Sequence changes in a nanobody against an Icerudivirus SCP2 domain-containing protein

The target was the SCP2 domain-containing protein of Icerudivirus.

Target sequence: MSQKVEFPLNVELESQEEKVEFQVKKLYKFFNYVENYHNSKISSEASGNHLYLFIKDGELNVDYDGDFVIKAPSLHVSISIDRNENQVEINGNANGYEFKIKFVGKISVLARQNRVMLIFKVESLPEISRY

Starting nanobody, numbered sequentially along the chain: QVQLVESGGGSAQPGGSLRLSCAVSGSDFKIITMGWFRQAPGKQRELVARIEVVGDDTNYADSVKGRFTISRDNGWNTVYLQSNSLKPEDSAVYYCNVIAYSLDDFKKYDYWGQGTQVTVSS

All structures and outcomes were inferred from computational predictions, and none was measured.

Round 1. The swap L103→E replaced a leucine in the binder's CDR3 loop that lay against target L110 and R112 and made a backbone hydrogen bond to R115. Compared with the starting sequence, the variant showed a loss of predicted affinity and was dropped. E103 still touched target L110 and formed a salt bridge with R112, but the backbone bond disappeared. The charge pair probably did not repay the cost of putting a carboxylate beside a nonpolar surface.

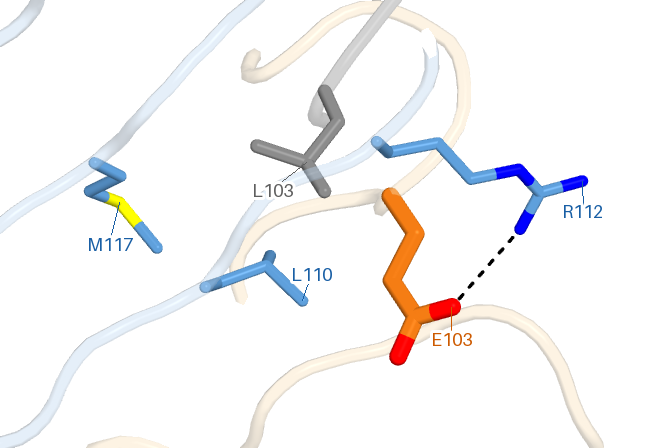
L103→E near target L110, R112 and M117, with the old side chain in gray, the new one in orange and target residues in blue. These views use one predicted model apiece and draw its polar contacts as dashes; a bond that most other predictions lack is treated as absent in the text.

Round 2. L103→F put an aromatic ring in place of the same leucine, beside target L110 and R112. The variant was predicted to bind more strongly and became the parent sequence, the base for further swaps. F103 preserved the leucine's interactions and added packing against target A111, R115 and M117, while binder F106 traded target V116 for M117. The larger side chain apparently covered this patch more fully.

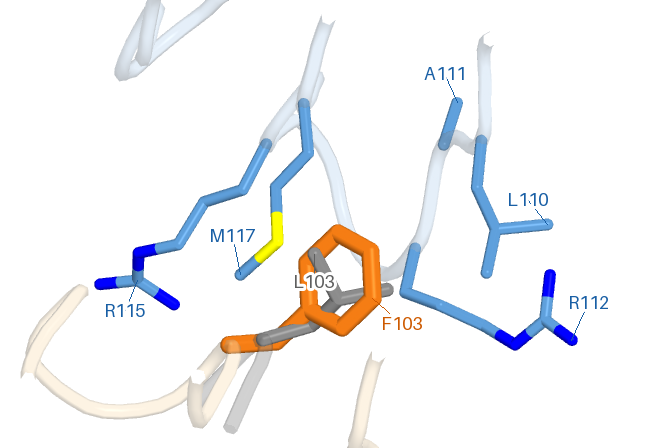
L103→F with target L110, A111, R112, R115 and M117.

Round 3. D57→L removed a CDR2 aspartate that formed a salt bridge with target K121. Predicted affinity fell sharply, and the swap was discarded. The variant could not be placed reliably on the target. Leucine is close to aspartate in size but cannot pair with lysine, which suggested that the charge helped anchor CDR2.

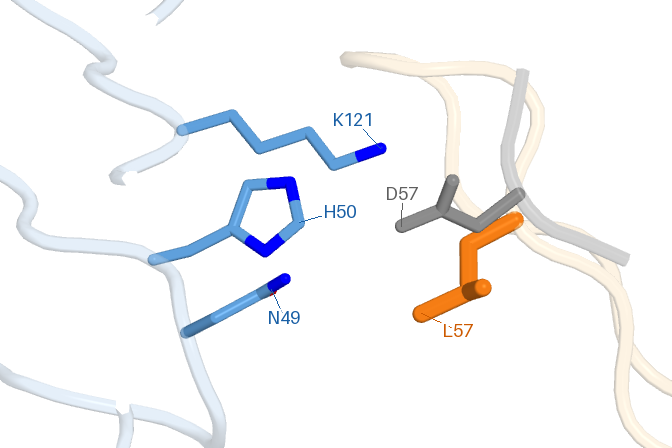
D57→L with target N49, H50 and K121.

Round 4. F106→Q altered a CDR3 ring that rested on target F54, I55, K56, R115 and M117. The computed affinity trailed that of the parent sequence by a wide margin, so F106 stayed. No dependable binding arrangement emerged. A flexible, polar amide was probably a poor substitute for a ring covering hydrophobic side chains and the aliphatic stems of basic ones.

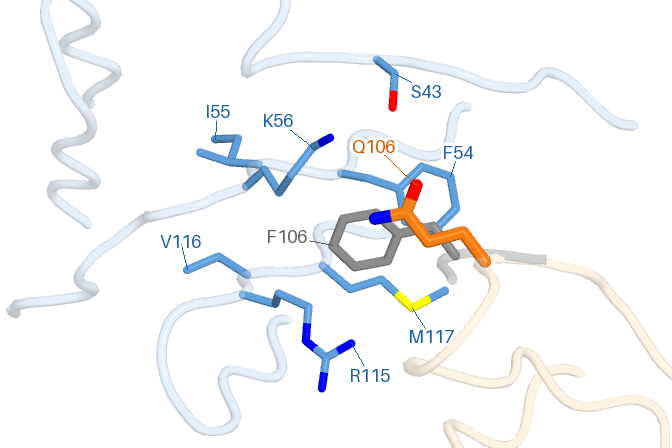
F106→Q with target F54, I55, K56, R115 and M117.

Round 5. K30→F replaced a CDR1 lysine that hydrogen-bonded to target S108 and stretched across L110, M117 and I119. Relative to the parent sequence, the variant gained predicted affinity, and F30 was carried forward with F103. The ring gave up the hydrogen bond but contacted the same residues, plus target V109. Binder I32 also reached target I119, and binder V54 reached target I107. This largely nonpolar strand surface seemed to suit phenylalanine better than a charged side chain.

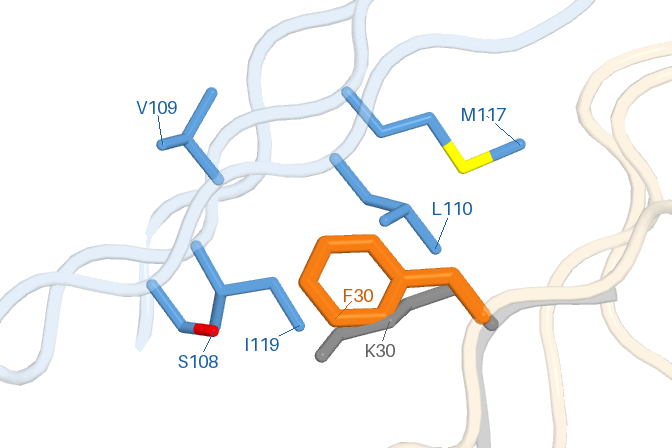
K30→F with target S108, V109, L110, M117 and I119.

Round 6. Y101→E changed a CDR3 tyrosine seated against target Y52, F54 and M117. The variant was expected to bind far less strongly than the parent sequence and was set aside. Its position on the target was uncertain. Glutamate removed the aromatic surface and brought a negative charge near target E45, where repulsion was plausible.

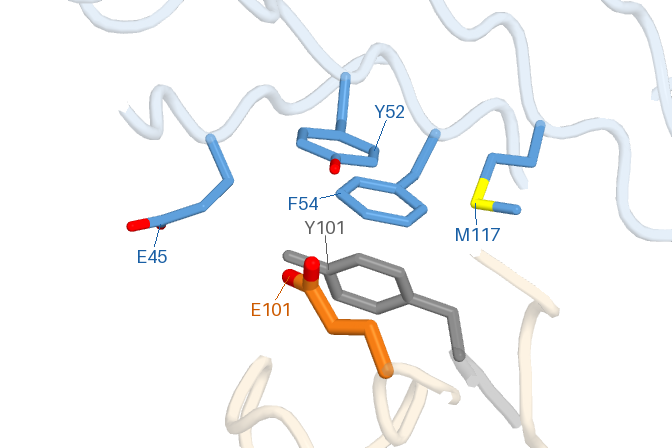
Y101→E with target E45, Y52, F54 and M117.

Round 7. D105→N neutralized a CDR3 aspartate that only grazed target R115. Predicted affinity was essentially flat, and the parent sequence was retained. N105 made no consistent contact with the target, so the charge here probably contributed little despite the nearby arginine.

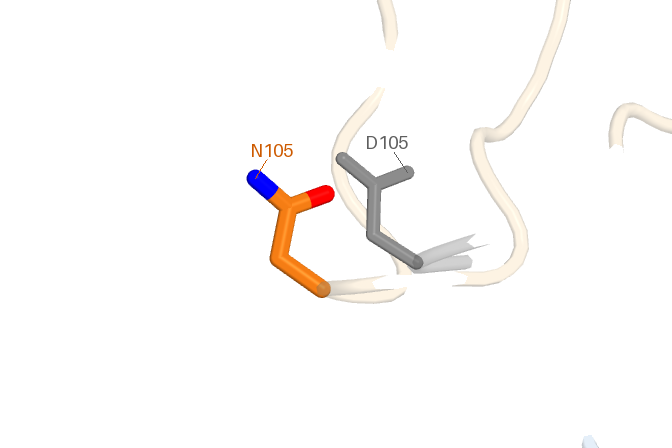
D105→N, with no target residue close enough to be drawn.

Round 8. Y101→K substituted a positive side chain for the tyrosine lying on target Y52, F54 and M117. The modelled affinity roughly equalled that of the parent sequence, which kept Y101. K101 formed a salt bridge with target E45 and still touched Y52 and M117. Elsewhere, binder D28, F30 and V54 gained contacts with target Q113, F54 and S108, respectively, while binder F106 lost target R115. Pairing with the target's acid may have offset the missing ring, an option glutamate lacked.

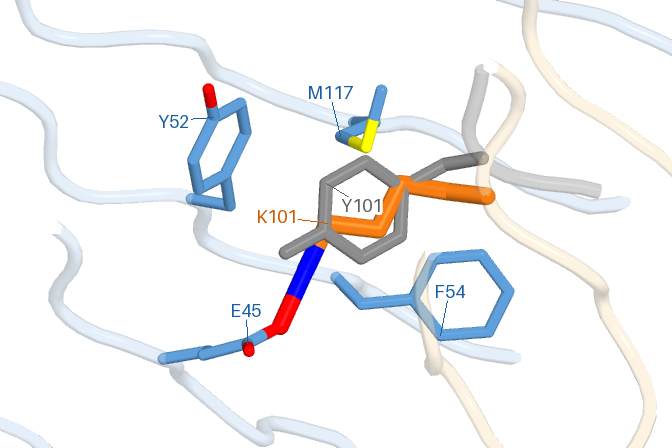
Y101→K with target E45, Y52, F54 and M117.

Round 9. G55→Y added a large ring at a CDR2 glycine in marginal contact with target K106 and K121. Against the parent sequence, the variant showed a large loss of predicted affinity and was rejected. No trustworthy complex was obtained. There may have been no room for tyrosine, or the loop may have needed a backbone shape that favors glycine.

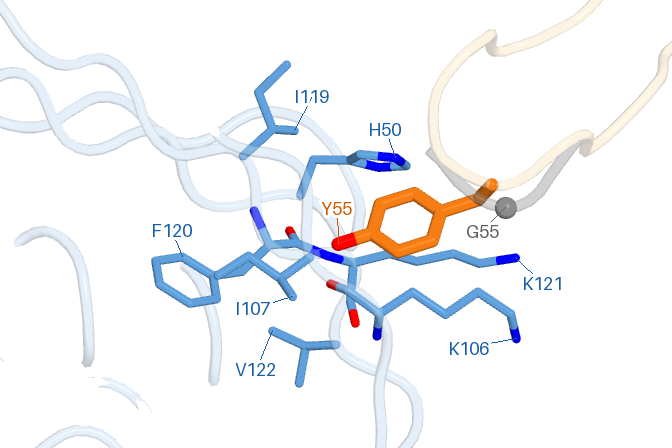
G55→Y laid onto the parent sequence's pose, with target H50, K106, I119 and K121.

Round 10. F30→L shrank the binder side chain covering target S108, V109, L110, M117 and I119. Binding was predicted to be much weaker, and F30 was kept. The variant had no well-defined placement. Hydrophobicity alone appeared insufficient, perhaps because branched leucine lacked the reach and flat face of the ring.

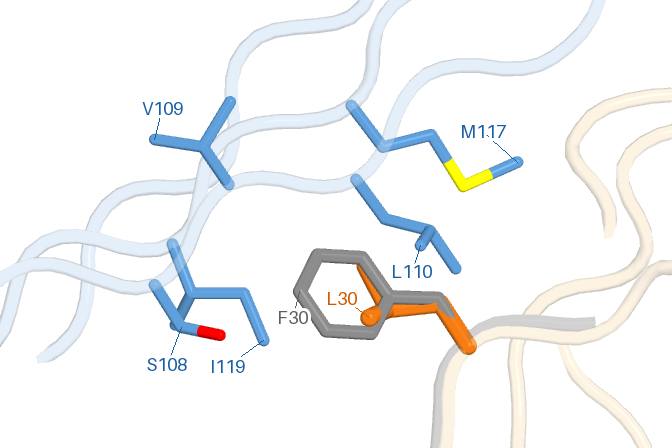
F30→L with target S108, V109, L110, M117 and I119.

Round 11. F30→Y added a hydroxyl to the same ring, over the patch around target L110 and M117. Computed affinity dropped steeply, leaving the parent sequence unchanged. Y30 hydrogen-bonded to target S108 and still touched L110 and I119, but lost V109 and M117. Binder I32 also parted from target I119. Accommodating the hydroxyl probably displaced the ring, at a cost the new bond could not cover.

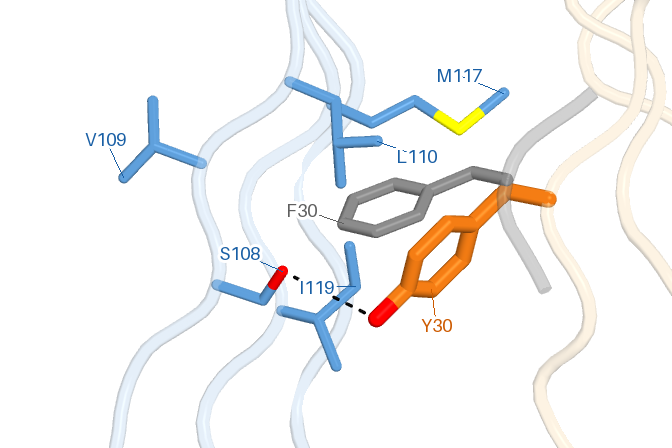
F30→Y with target S108, V109, L110, M117 and I119.

Round 12. G55→I placed a branched aliphatic residue at the glycine bordering target K106 and K121. The predicted affinity fell far short of that of the parent sequence, and glycine remained. The complex could not be modelled with confidence. As isoleucine is smaller than tyrosine, the inferred restriction on space or backbone shape extended beyond large rings.

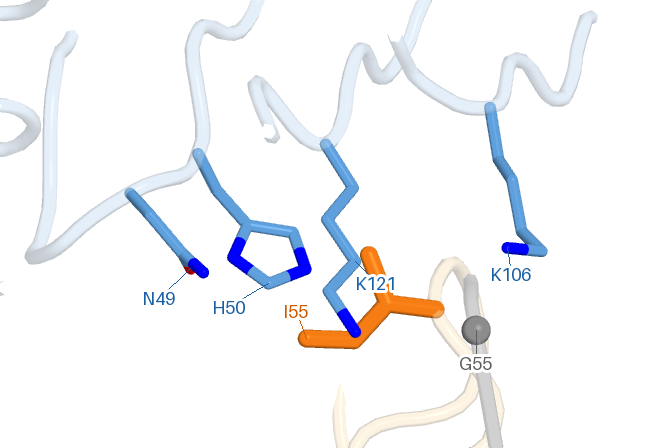
G55→I laid onto the parent sequence's pose, with target N49, H50, K106 and K121.

Round 13. F103→L restored the original leucine where the ring contacted target L110, A111, R112, R115 and M117. The variant gained predicted affinity over the parent sequence and replaced it. L103 lay against target R112, Q113 and R115 and kept the backbone bond to R115. The preference of round 2 was thus reversed once F30 was present. Both phenylalanines had touched target L110 and M117, so they may have competed for one patch.

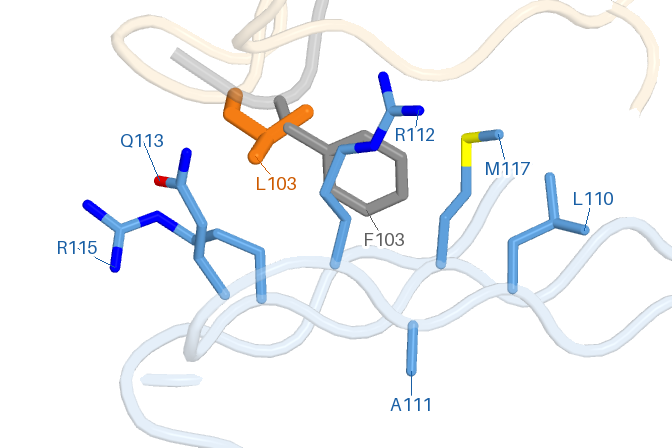
F103→L with target L110, A111, R112, Q113, R115 and M117.

Round 14. K108→Q took the charge from a CDR3 lysine that brushed target S47. The variant was predicted to bind about as strongly as the parent sequence and was not adopted. Q108 had no persistent partner on the target, consistent with a peripheral position.

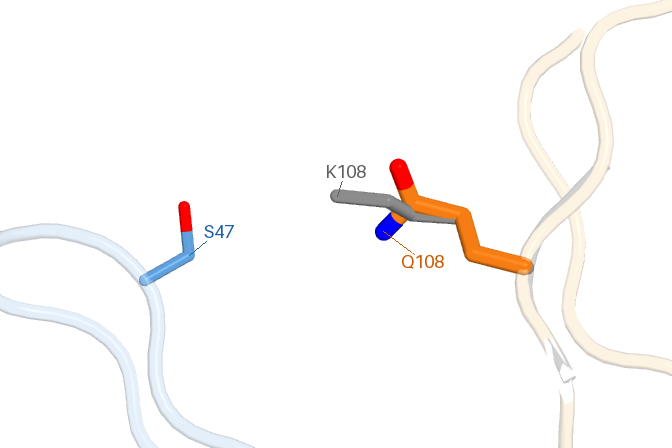
K108→Q with target S47.

Round 15. V54→Y enlarged a CDR2 valine nestled among target K106, I107, I119 and K121. Modelled affinity went down markedly, and the swap was abandoned. Y54 touched only target I119. Binder I32 lost target M117 and I119, and binder E52 lost its hydrogen bond to target H50. The ring was probably too large for the site and disturbed its neighbors.

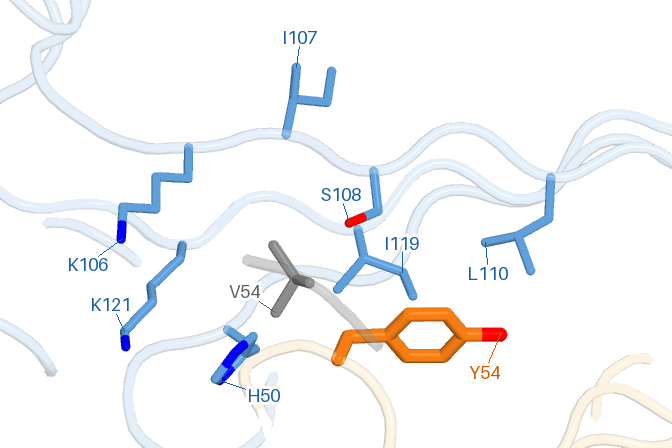
V54→Y with target H50, K106, I107, I119 and K121.

Round 16. G55→R introduced a long, basic side chain at the glycine, which now lightly touched target K106 and S108. The expected affinity lagged far behind that of the parent sequence, so G55 stayed. Again no reliable placement was found. Nearby target lysines may have repelled arginine, but the similar results with uncharged residues pointed to crowding or backbone strain.

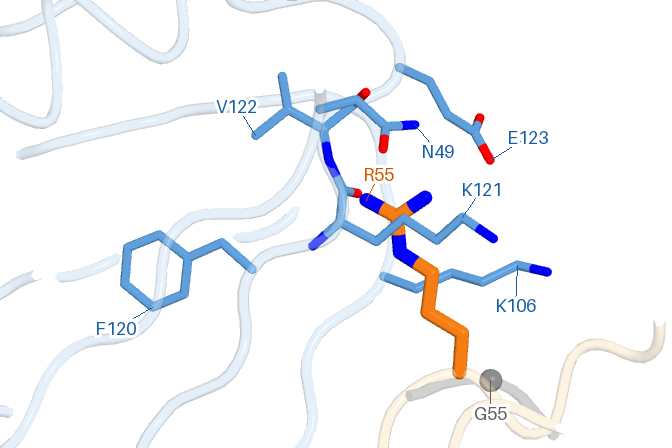
G55→R laid onto the parent sequence's pose, with target N49, K106, K121 and E123.

Round 17. V54→L added one carbon to the valine contacting target K106, I107, I119 and K121. Compared with the parent sequence, the variant lost predicted affinity and was not kept. L54 held those contacts and added target S108, and binder S27 gained a backbone hydrogen bond to target Q113. However, binder E52 lost its bonds to target H50 and K121, and binder D57 no longer rested on target K106. Even modest extra bulk seemed to disrupt the adjacent polar network.

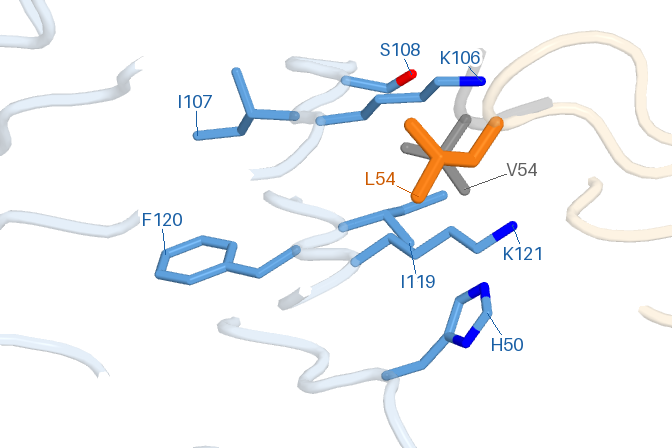
V54→L with target H50, K106, I107, S108, I119 and K121.

Round 18. F30→M put a flexible chain in place of the ring, which by then lay on target L110, A111, R112, R115, V116 and M117. The variant was predicted to bind far more weakly and was discarded. The binder shifted, with M30 on target V109, L110, M117 and I119. Binder D28 exchanged its hydrogen bond to target Q113 for a salt bridge with R112, and binder L103 reached target L110. Binder F29 lost its backbone bond to target R112, and binder I32 lost target M117. Phenylalanine's particular shape probably helped hold CDR1 in position.

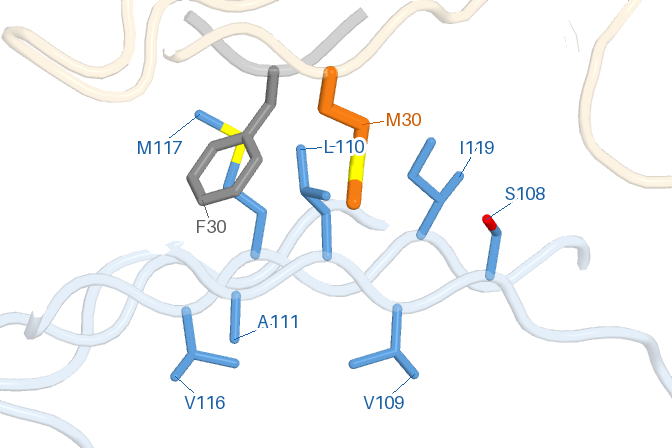
F30→M with target V109, L110, A111, V116, M117 and I119.

The best design differed from the start only by K30→F. Its predicted binding was far stronger, and its interface was modelled with confidence.

Final sequence: QVQLVESGGGSAQPGGSLRLSCAVSGSDFFIITMGWFRQAPGKQRELVARIEVVGDDTNYADSVKGRFTISRDNGWNTVYLQSNSLKPEDSAVYYCNVIAYSLDDFKKYDYWGQGTQVTVSS

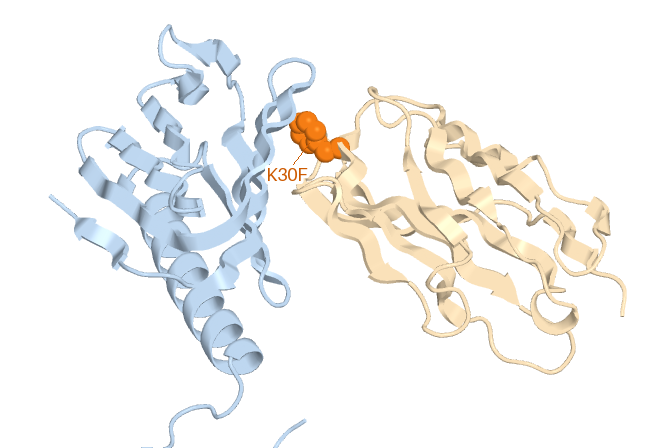
The final complex, with the target in pale blue, the binder in pale orange and the K30→F side chain as orange spheres.

Overall, the predictions favored closely fitted nonpolar side chains on the target's strands. Binder position 30, over target L110 and M117, called for phenylalanine in preference to lysine, leucine, methionine or tyrosine. With that ring present, leucine suited position 103 better than a second phenylalanine, whereas glutamate there had been unfavorable in the starting sequence. Near target F54, the predictions favored phenylalanine over glutamine at binder 106. Position 101 accepted tyrosine, or a lysine paired with target E45, but not glutamate.

In CDR2, they favored a compact valine at 54, glycine at 55 and aspartate at 57, which joined binder E52 in pairing with target K121. Adding bulk at 54 or 55 and removing the acid at 57 were changes to avoid. Neutral amides at the peripheral binder positions 105 and 108 made little predicted difference.